The nanobody in this story covers a mostly helical face of a putative pre-16S rRNA nuclease from Bacillota, where exposed leucines lie among charged and polar side chains. The structures, and every effect on binding described here, come from computer prediction rather than laboratory tests.

Target sequence: MQRVVGLDVGNKTIGVAVSDPLGLTAQGVTVLKRSQLTADVEAVINILERYQTQEVVIGLPLNMNGTKGPQAQVAEDFGAALQEQGIKISFIDERLTSVAAERVLLAGDVRRAKRKQVIDMLAAQLILEVYLQRRQAK

Starting nanobody: EVQLVESGGGLVQPGGSLRLSCTASGMVDDILLMGWYRQAPGNQRELAATINSNGRTAYADSVKGRFTISRDKNTVYLQMNSLKPEDTAVYYCHLYRILSEDSARRYWGQGTQVTVSS

Backbone model:
């Protein structure tokens, strides 16, 4: 088994979480500030090298009616760029009750700008937790 | 560290009620979320109910209208009414807290068994 990295990909930031070496639990690690796609992909690859993994899960923030909005397209474009680098990419549909519900509550609890990075990192952790639980059930 | 102590599980008939509680101790500042996940035999652990520090709540569709989550400081409660056999599960308390400007962590309780059967 190997670690898995979870990403919450946005326009301005990427929240990052990583699993333990057995792939059982998730912990938020950092938030990357976005600049250009190529540089952002390199930053994620450096994180993957640090944690010795090539498996990534990305949250997919679809609109509630199932259509792709700009945020979902941003996530898919980033996933495609990582796939071009040989990274194994999985997506988690964020409309699922647990991820969507907790993201809304986490976002609604931010009262100061300096806590936004922690919330983005927690969002990545939630995405990764859903993925790990689904993998363990198999 | 944070420790979570759950209570209130047990055996109940269909249509009955139970009230779970969970008290957090240790380093309990800056809690963002508290709530309950559950895991039935052979299933994935799933969210049942959660509440943020502002008192806003969220529920799984399967429990809406039957379960009510509430929070008093470092204690979270789950009032479970109109219980069904499908609610049979181990219920895990959780909390999610800020450790620093750049760090946060989710903590889990040991779980308490809820069994709904006639």
């Amino acid at each position: 088994m190997q670690r898995v990295v979870g990403l919450d990909v946005g326009n301005k930031t990427i929240g990052v979480a990583v699993s333990d070496p057995l792939g059982l639990t998730a912990q938020g690690v950092t938030v990357l500030k976005r600049s250009q796609l190529t540089a952002d992909v390199e930053a994620v690859i450096n994180i993957l090298e640090r944690y010795q993994t090539q498996e990534v899960v990305i949250g997919l923030p679809l609109n509630m009616n199932g259509t792709k909005g700009p945020q979902a397209q941003v996530a898919e474009d980033f996933g495609a760029a990582l796939q071009e680098q040989g990274i194994k990419i999985s997506f988690i549909d964020e409309r699922l009750t647990s991820v969507a519900a907790e993201r809304v509550l986490l976002a609604g609890d931010v009262r100061r700008a300096k806590r936004k990075q922690v919330i983005d990192m927690l969002a990545a952790q939630l995405i990764l937790e859903v993925y790990l639980q689904r993998r363990q059930a198999k | 560290e944070v420790q979570l102590v759950e209570s209130g599980g047990g055996l109940v008939q269909p249509g009955g009620s139970l009230r779970l509680s969970c008290t957090a101790s240790g380093m309990v500042d800056d809690i963002l979320l508290m709530g309950w996940y559950r895991q039935a035999p052979g299933n994935q652990r799933e969210l049942a109910a959660t509440i943020n520090s502002n008192g806003r709540t969220a529920y799984a569709d399967s429990v809406k209208g039957r379960f009510t989550i509430s929070r008093d400081k470092n204690t979270v409660y789950l009032q479970m009414n109109s219980l069904k056999p499908e609610d049979t599960a181990v219920y895990y308390c959780h909390l999610y807290r800020i450790l620093s400007e750049d760090s946060a962590r989710r903590y889990w309780g040991q779980g308490t068994q809820v069994t709904v059967s006639s």

Numbering runs sequentially along each chain, not by an antibody scheme. Each mutant carries one or more swaps in the binder and is compared with the working design, the best so far.

## Mutant 1: L32K

Q: Binder L32, in CDR1, rests against target L106. Would L32K be expected to raise or lower binding?

A: Lower it, most likely. No reliable pose emerges, perhaps because a charged lysine is a poor partner for leucine.

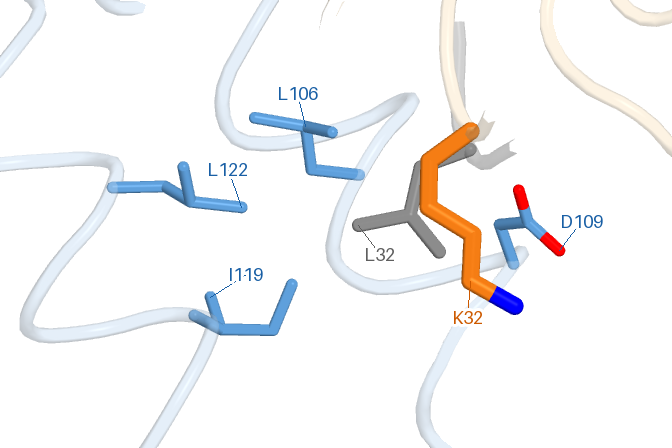
L32K near target L106, D109, I119 and L122, with the old side chain gray, the new one orange and target residues blue. Throughout, dashed lines are the polar contacts of just the one model drawn; a bond that most other predictions lack is treated as absent in the text.

## Mutant 2: S53T, R56T, Y59V

Q: In CDR2, S53 hydrogen-bonds to target D109, R56 grazes target L105, and Y59 has no steady contact. Should S53T, R56T and Y59V together weaken predicted binding?

A: No, they should strengthen it, and this becomes the working design. T53 adds packing and a backbone hydrogen bond to target D109, T56 settles on target L105, and V59 stays clear. Binder L32 and L33 also reach D109, while T50 and A58 leave L105. A closer fit around D109 may help, but no single swap can take the credit.

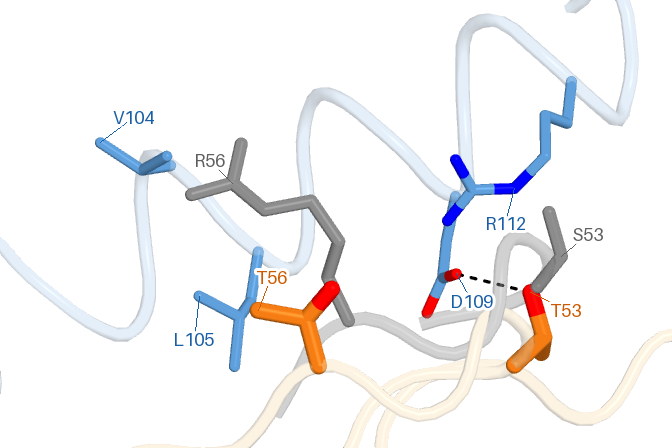
S53T and R56T near target V104, L105, D109 and R112.

## Mutant 3: A104V

Q: In CDR3, the backbone of A104 hydrogen-bonds to target Q125. How does predicted affinity change with A104V?

A: It rises, and the swap is kept. Valine holds that bond, adds a backbone bond to target Q27 and packs against target V118. Its branched side chain probably fills hydrophobic space that alanine leaves open.

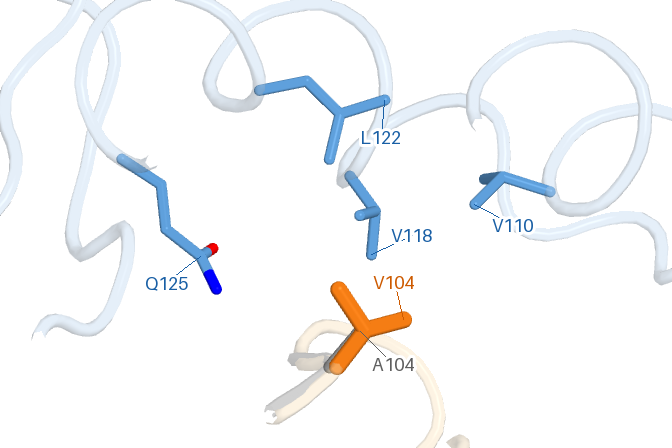
A104V near target V110, V118, L122 and Q125.

## Mutant 4: T53S

Q: T53 packs against target D109 and bonds to it through backbone and side chain. Would T53S be expected to raise or lower binding?

A: Neither, most likely. Serine keeps both bonds and loses only the packing, so threonine's methyl seems dispensable.

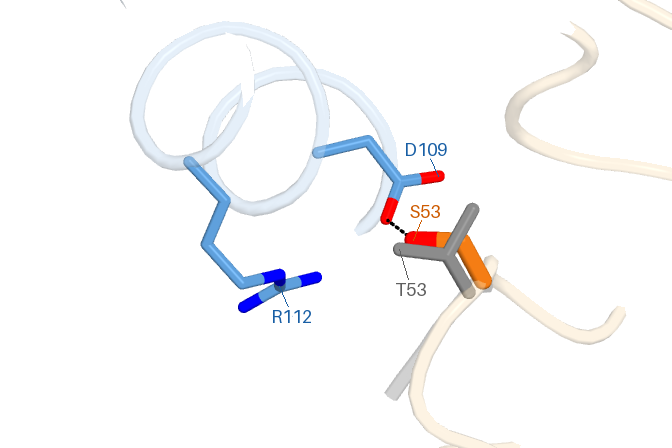
T53S near target D109 and R112.

## Mutant 5: L32F, N54S, D102Y

Q: L32 touches target L106 and D109, N54 lies against target R112, and CDR3's D102 skims target Q117, V118 and M121. Should L32F, N54S and D102Y make a weaker predicted binder?

A: Yes, weaker than the working design. F32 additionally reaches target V110 and A113, and Y102 packs on target Q117 and M121. But S54 barely meets the target, and hydrogen bonds from binder H94 to target E102 and binder V104 to target Q27 vanish. The rings may disturb the fit, though the swaps cannot be separated.

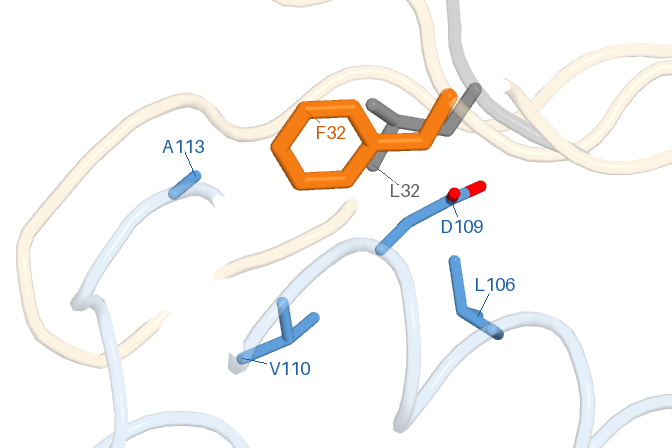
L32F near target L106, D109, V110 and A113.

## Mutant 6: T56D

Q: T56 sits against target L105. What does T56D do to predicted affinity?

A: It holds steady. Aspartate only brushes L105, and binder V104 loses its bond to target Q27, suggesting that neither contact is essential.

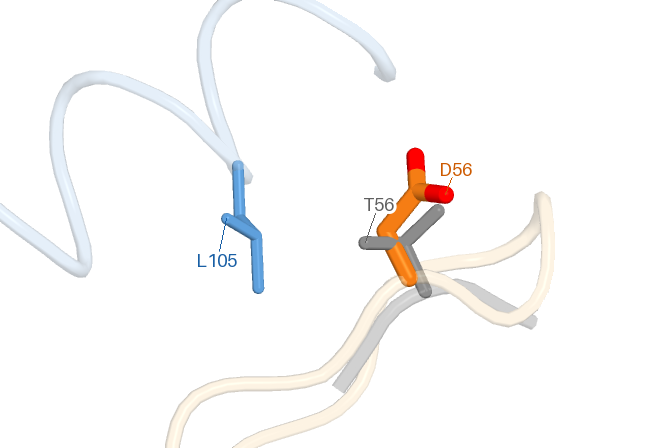
T56D beside target L105.

## Mutant 7: E101D

Q: CDR3's E101 makes glancing contact with target R115 and V118. Would E101D be expected to raise or lower binding?

A: Raise it, most likely, and it joins the working design. D101 has no lasting target contact, but binder D102 gains a salt bridge to target R115, L99 a backbone bond to R115, and T53 a bond to target R112. Binder H94 releases target E102, and V104 leaves target V118. The benefit looks indirect: the shorter side chain may let the loop settle differently.

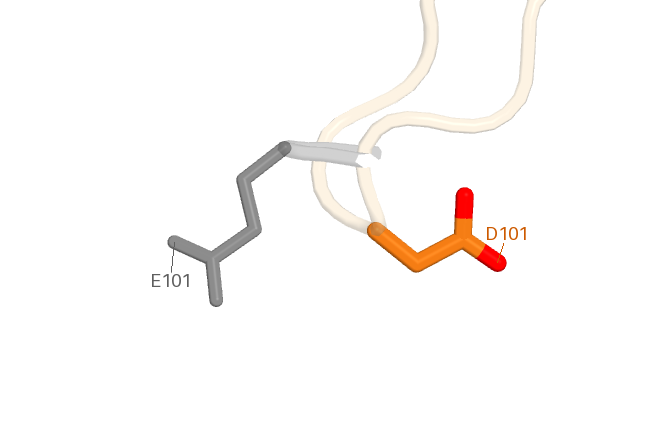
E101D, with the old binder laid onto the new pose and no target residue close enough to draw.

## Mutant 8: N52L

Q: CDR2's N52 hydrogen-bonds to the backbone of target L105 and packs against L105 and D109. Should N52L bind worse in the model?

A: Yes, far worse, with no dependable pose. Leucine is similar in size but cannot make the side-chain hydrogen bond, which probably anchors this loop.

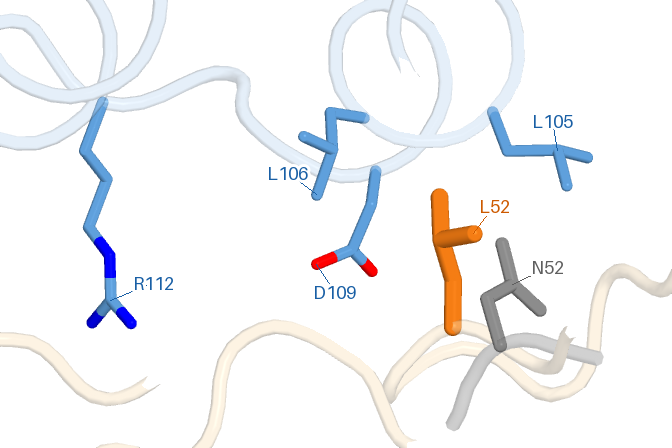
N52L near target L105, L106, D109 and R112.

## Mutant 9: T53K

Q: T53 now bonds to target R112 as well as D109. How does predicted affinity respond to T53K?

A: It falls. Lysine keeps the backbone bond and packing at D109, but loses the side-chain bonds and forms no salt bridge. Its length, or its positive charge near R112, may be the trouble.

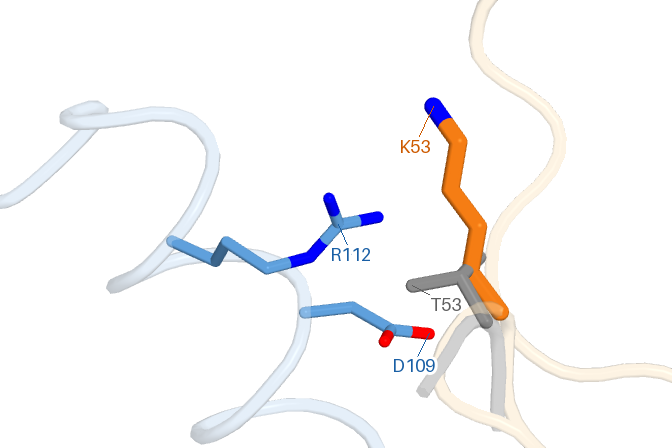
T53K near target D109 and R112.

## Mutant 10: V104A

Q: V104 now packs against target L122, with its backbone bonded to target Q125. Would V104A be expected to raise or lower binding?

A: Lower it sharply, most likely. Alanine barely reaches the target and the pose shifts, pulling binder L32 and L33 off target D109. Valine's bulk appears to help seat the whole nanobody.

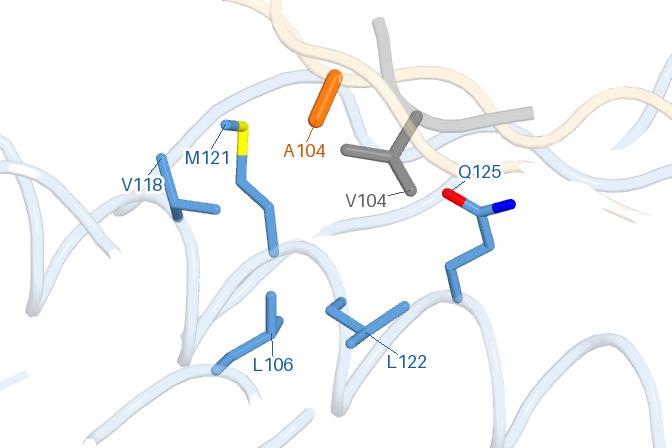
V104A near target L106, V118, M121, L122 and Q125.

## Mutant 11: T56D

Q: T56 still rests on target L105. With E101D in place, should T56D weaken predicted binding?

A: No, it stays about the same. Aspartate just grazes target L105 and R112, with no salt bridge, so this position seems forgiving.

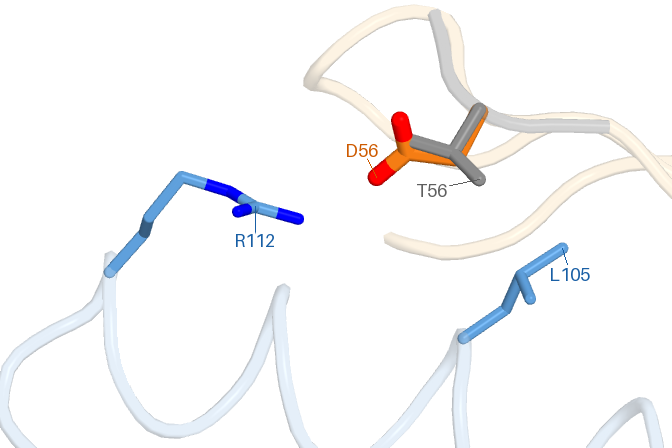
T56D near target L105 and R112.

## Mutant 12: V59Y

Q: V59, in CDR2, makes no steady target contact. What happens to predicted affinity with V59Y?

A: It holds steady. The restored tyrosine also stays clear of the target, so Y59V probably contributed little to mutant 2.

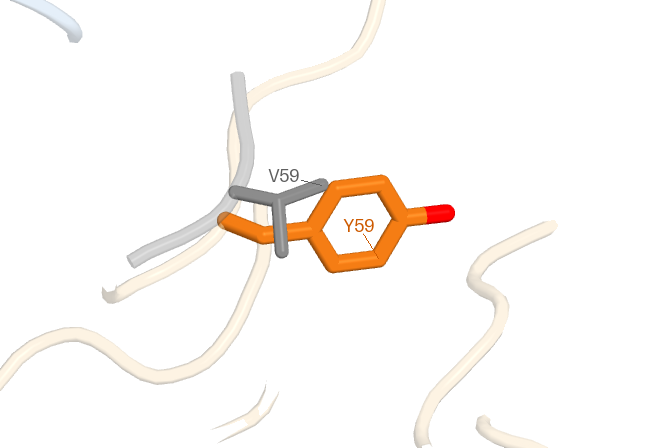
V59Y, with no target residue close enough to draw.

## Mutant 13: D29S, T53S, V59Y

Q: CDR1's D29 and CDR2's V59 lack steady contacts, while T53 engages target D109 and R112. Would D29S, T53S and V59Y be expected to raise or lower binding?

A: Neither, most likely. S29 and Y59 stay off the interface, and S53 keeps both D109 bonds. Losing the R112 bond, and one from binder Y37 to target S98, seems to cost little.

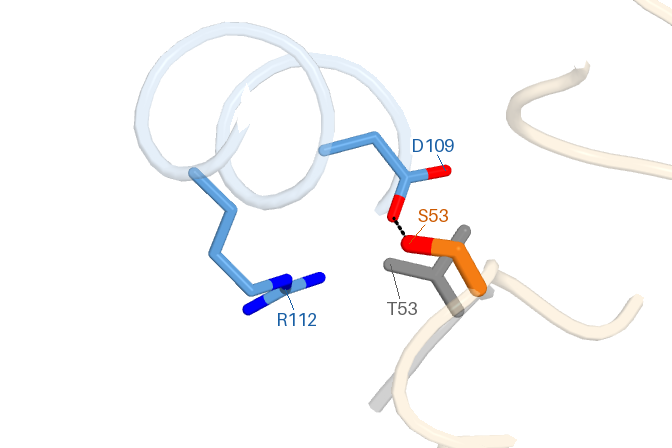
T53S near target D109 and R112.

## Mutant 14: R106Y

Q: CDR3's R106 forms salt bridges with target E102 and E129. Should R106Y bind worse in the model?

A: Yes, much worse, and the prediction finds no convincing pose. Neutral tyrosine cannot balance two neighboring glutamates, which probably removes a central anchor.

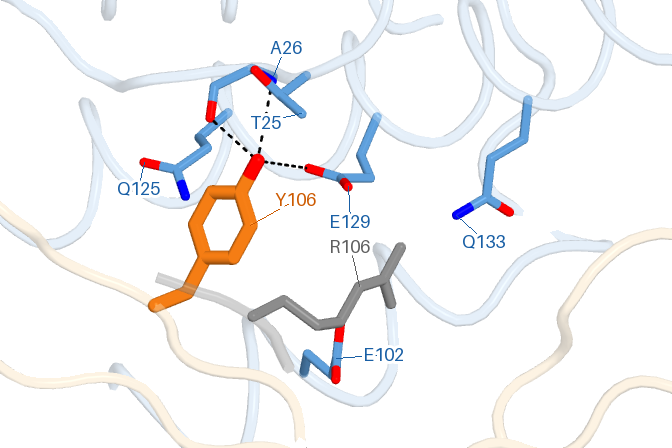
R106Y near target T25, A26, E102, Q125, E129 and Q133.

## Mutant 15: D29S, T53S, T56D

Q: D29 is off the interface, T53 bonds to target D109 and R112, and T56 touches target L105. How does predicted affinity change with D29S, T53S and T56D?

A: It holds steady. S29 makes no contact, S53 retains the D109 bonds and D56 only skims target L105 and R112. These changes seem tolerable even together.

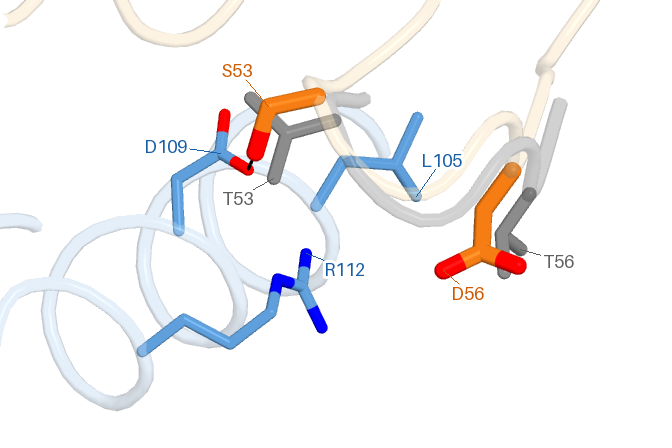
T53S and T56D near target L105, D109 and R112.

## Mutant 16: T56S, D102Y, V104A

Q: T56 touches target L105; D102 engages target R115, Q117 and V118; and V104 meets target L122 and Q125. Would T56S, D102Y and V104A be expected to raise or lower binding?

A: Lower it greatly, most likely. S56 and Y102 barely meet the target, the R115 salt bridge disappears, and A104 keeps only its backbone bond. V104A does comparable damage alone, so the other swaps' share is unclear.

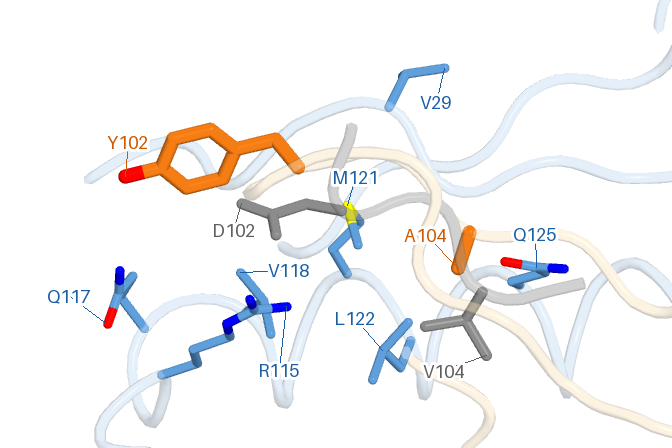
V104A and D102Y near target V29, R115, Q117, V118, M121, L122 and Q125.

## Mutant 17: T53S

Q: T53 bonds to both target D109 and R112. Should T53S alone now weaken predicted binding?

A: No, it stays about the same. Serine keeps the D109 bonds, and the lost packing and R112 bond again appear optional.

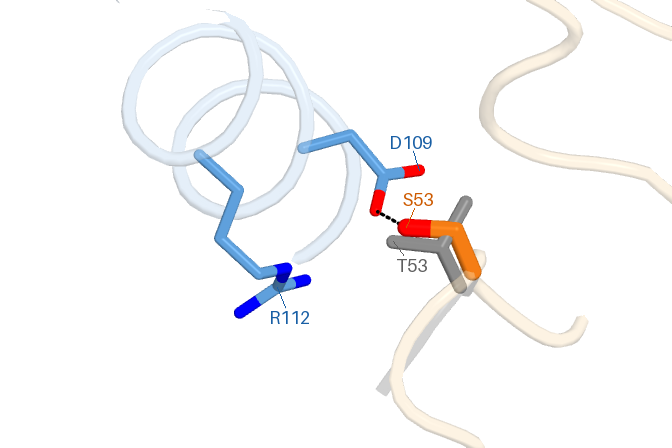
T53S near target D109 and R112.

## Mutant 18: T53A

Q: T53's hydroxyl serves target D109 and R112, and its backbone also bonds to D109. What does T53A do to predicted affinity?

A: It holds steady. Only the backbone bond remains, so even the hydroxyl seems unnecessary. Lysine's setback is therefore more plausibly about size or charge than lost bonds.

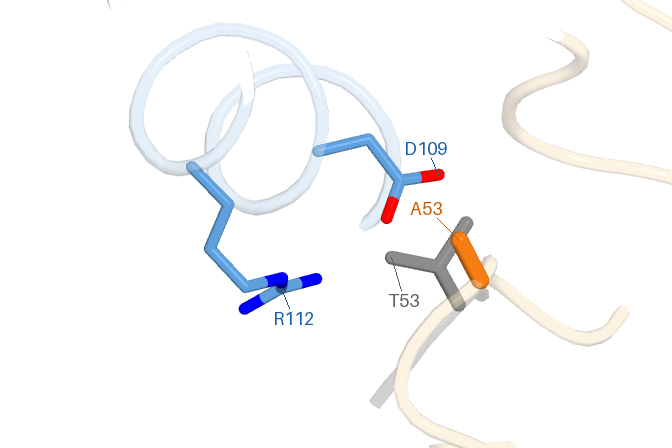
T53A near target D109 and R112.

## What the target wants

The best design is mutant 7, carrying S53T, R56T, Y59V, E101D and A104V. It has a confidently modelled interface and is predicted to bind far better than the start.

Final nanobody: EVQLVESGGGLVQPGGSLRLSCTASGMVDDILLMGWYRQAPGNQRELAATINTNGTTAVADSVKGRFTISRDKNTVYLQMNSLKPEDTAVYYCHLYRILSDDSVRRYWGQGTQVTVSS

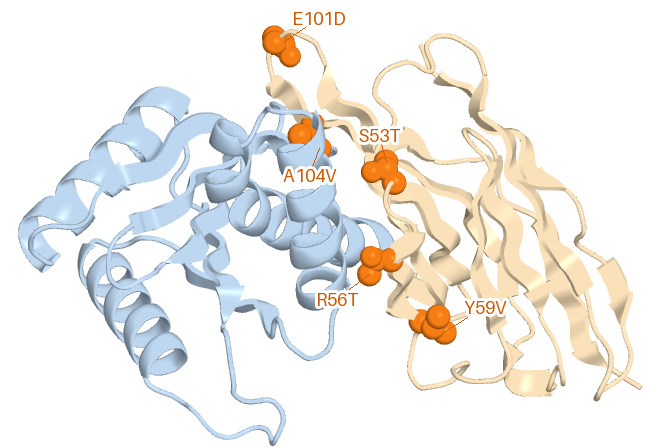
The final complex, with the target pale blue, the binder pale orange and side chains that differ from the start as orange spheres.

The predictions favor three anchors on the binder: arginine at 106 bridging target E102 and E129, asparagine at 52 bonding to the backbone of target L105, and valine at 104 against target L122. They also favor leucine at 32 against target L106, and the shorter aspartate at 101, which appears to help binder D102 pair with target R115. Binder L33, Y37 and Y96 make further contacts but go untested.

Position 53 accepts a small side chain, whether threonine, serine or alanine, while 56 and 59 show some freedom and 29 tolerates serine. The predictions argue against lysine at 32 or 53, leucine at 52, alanine at 104 and tyrosine at 106. Aromatic rings at 32 and 102 appear only in combinations predicted to bind worse, so their individual effects remain open.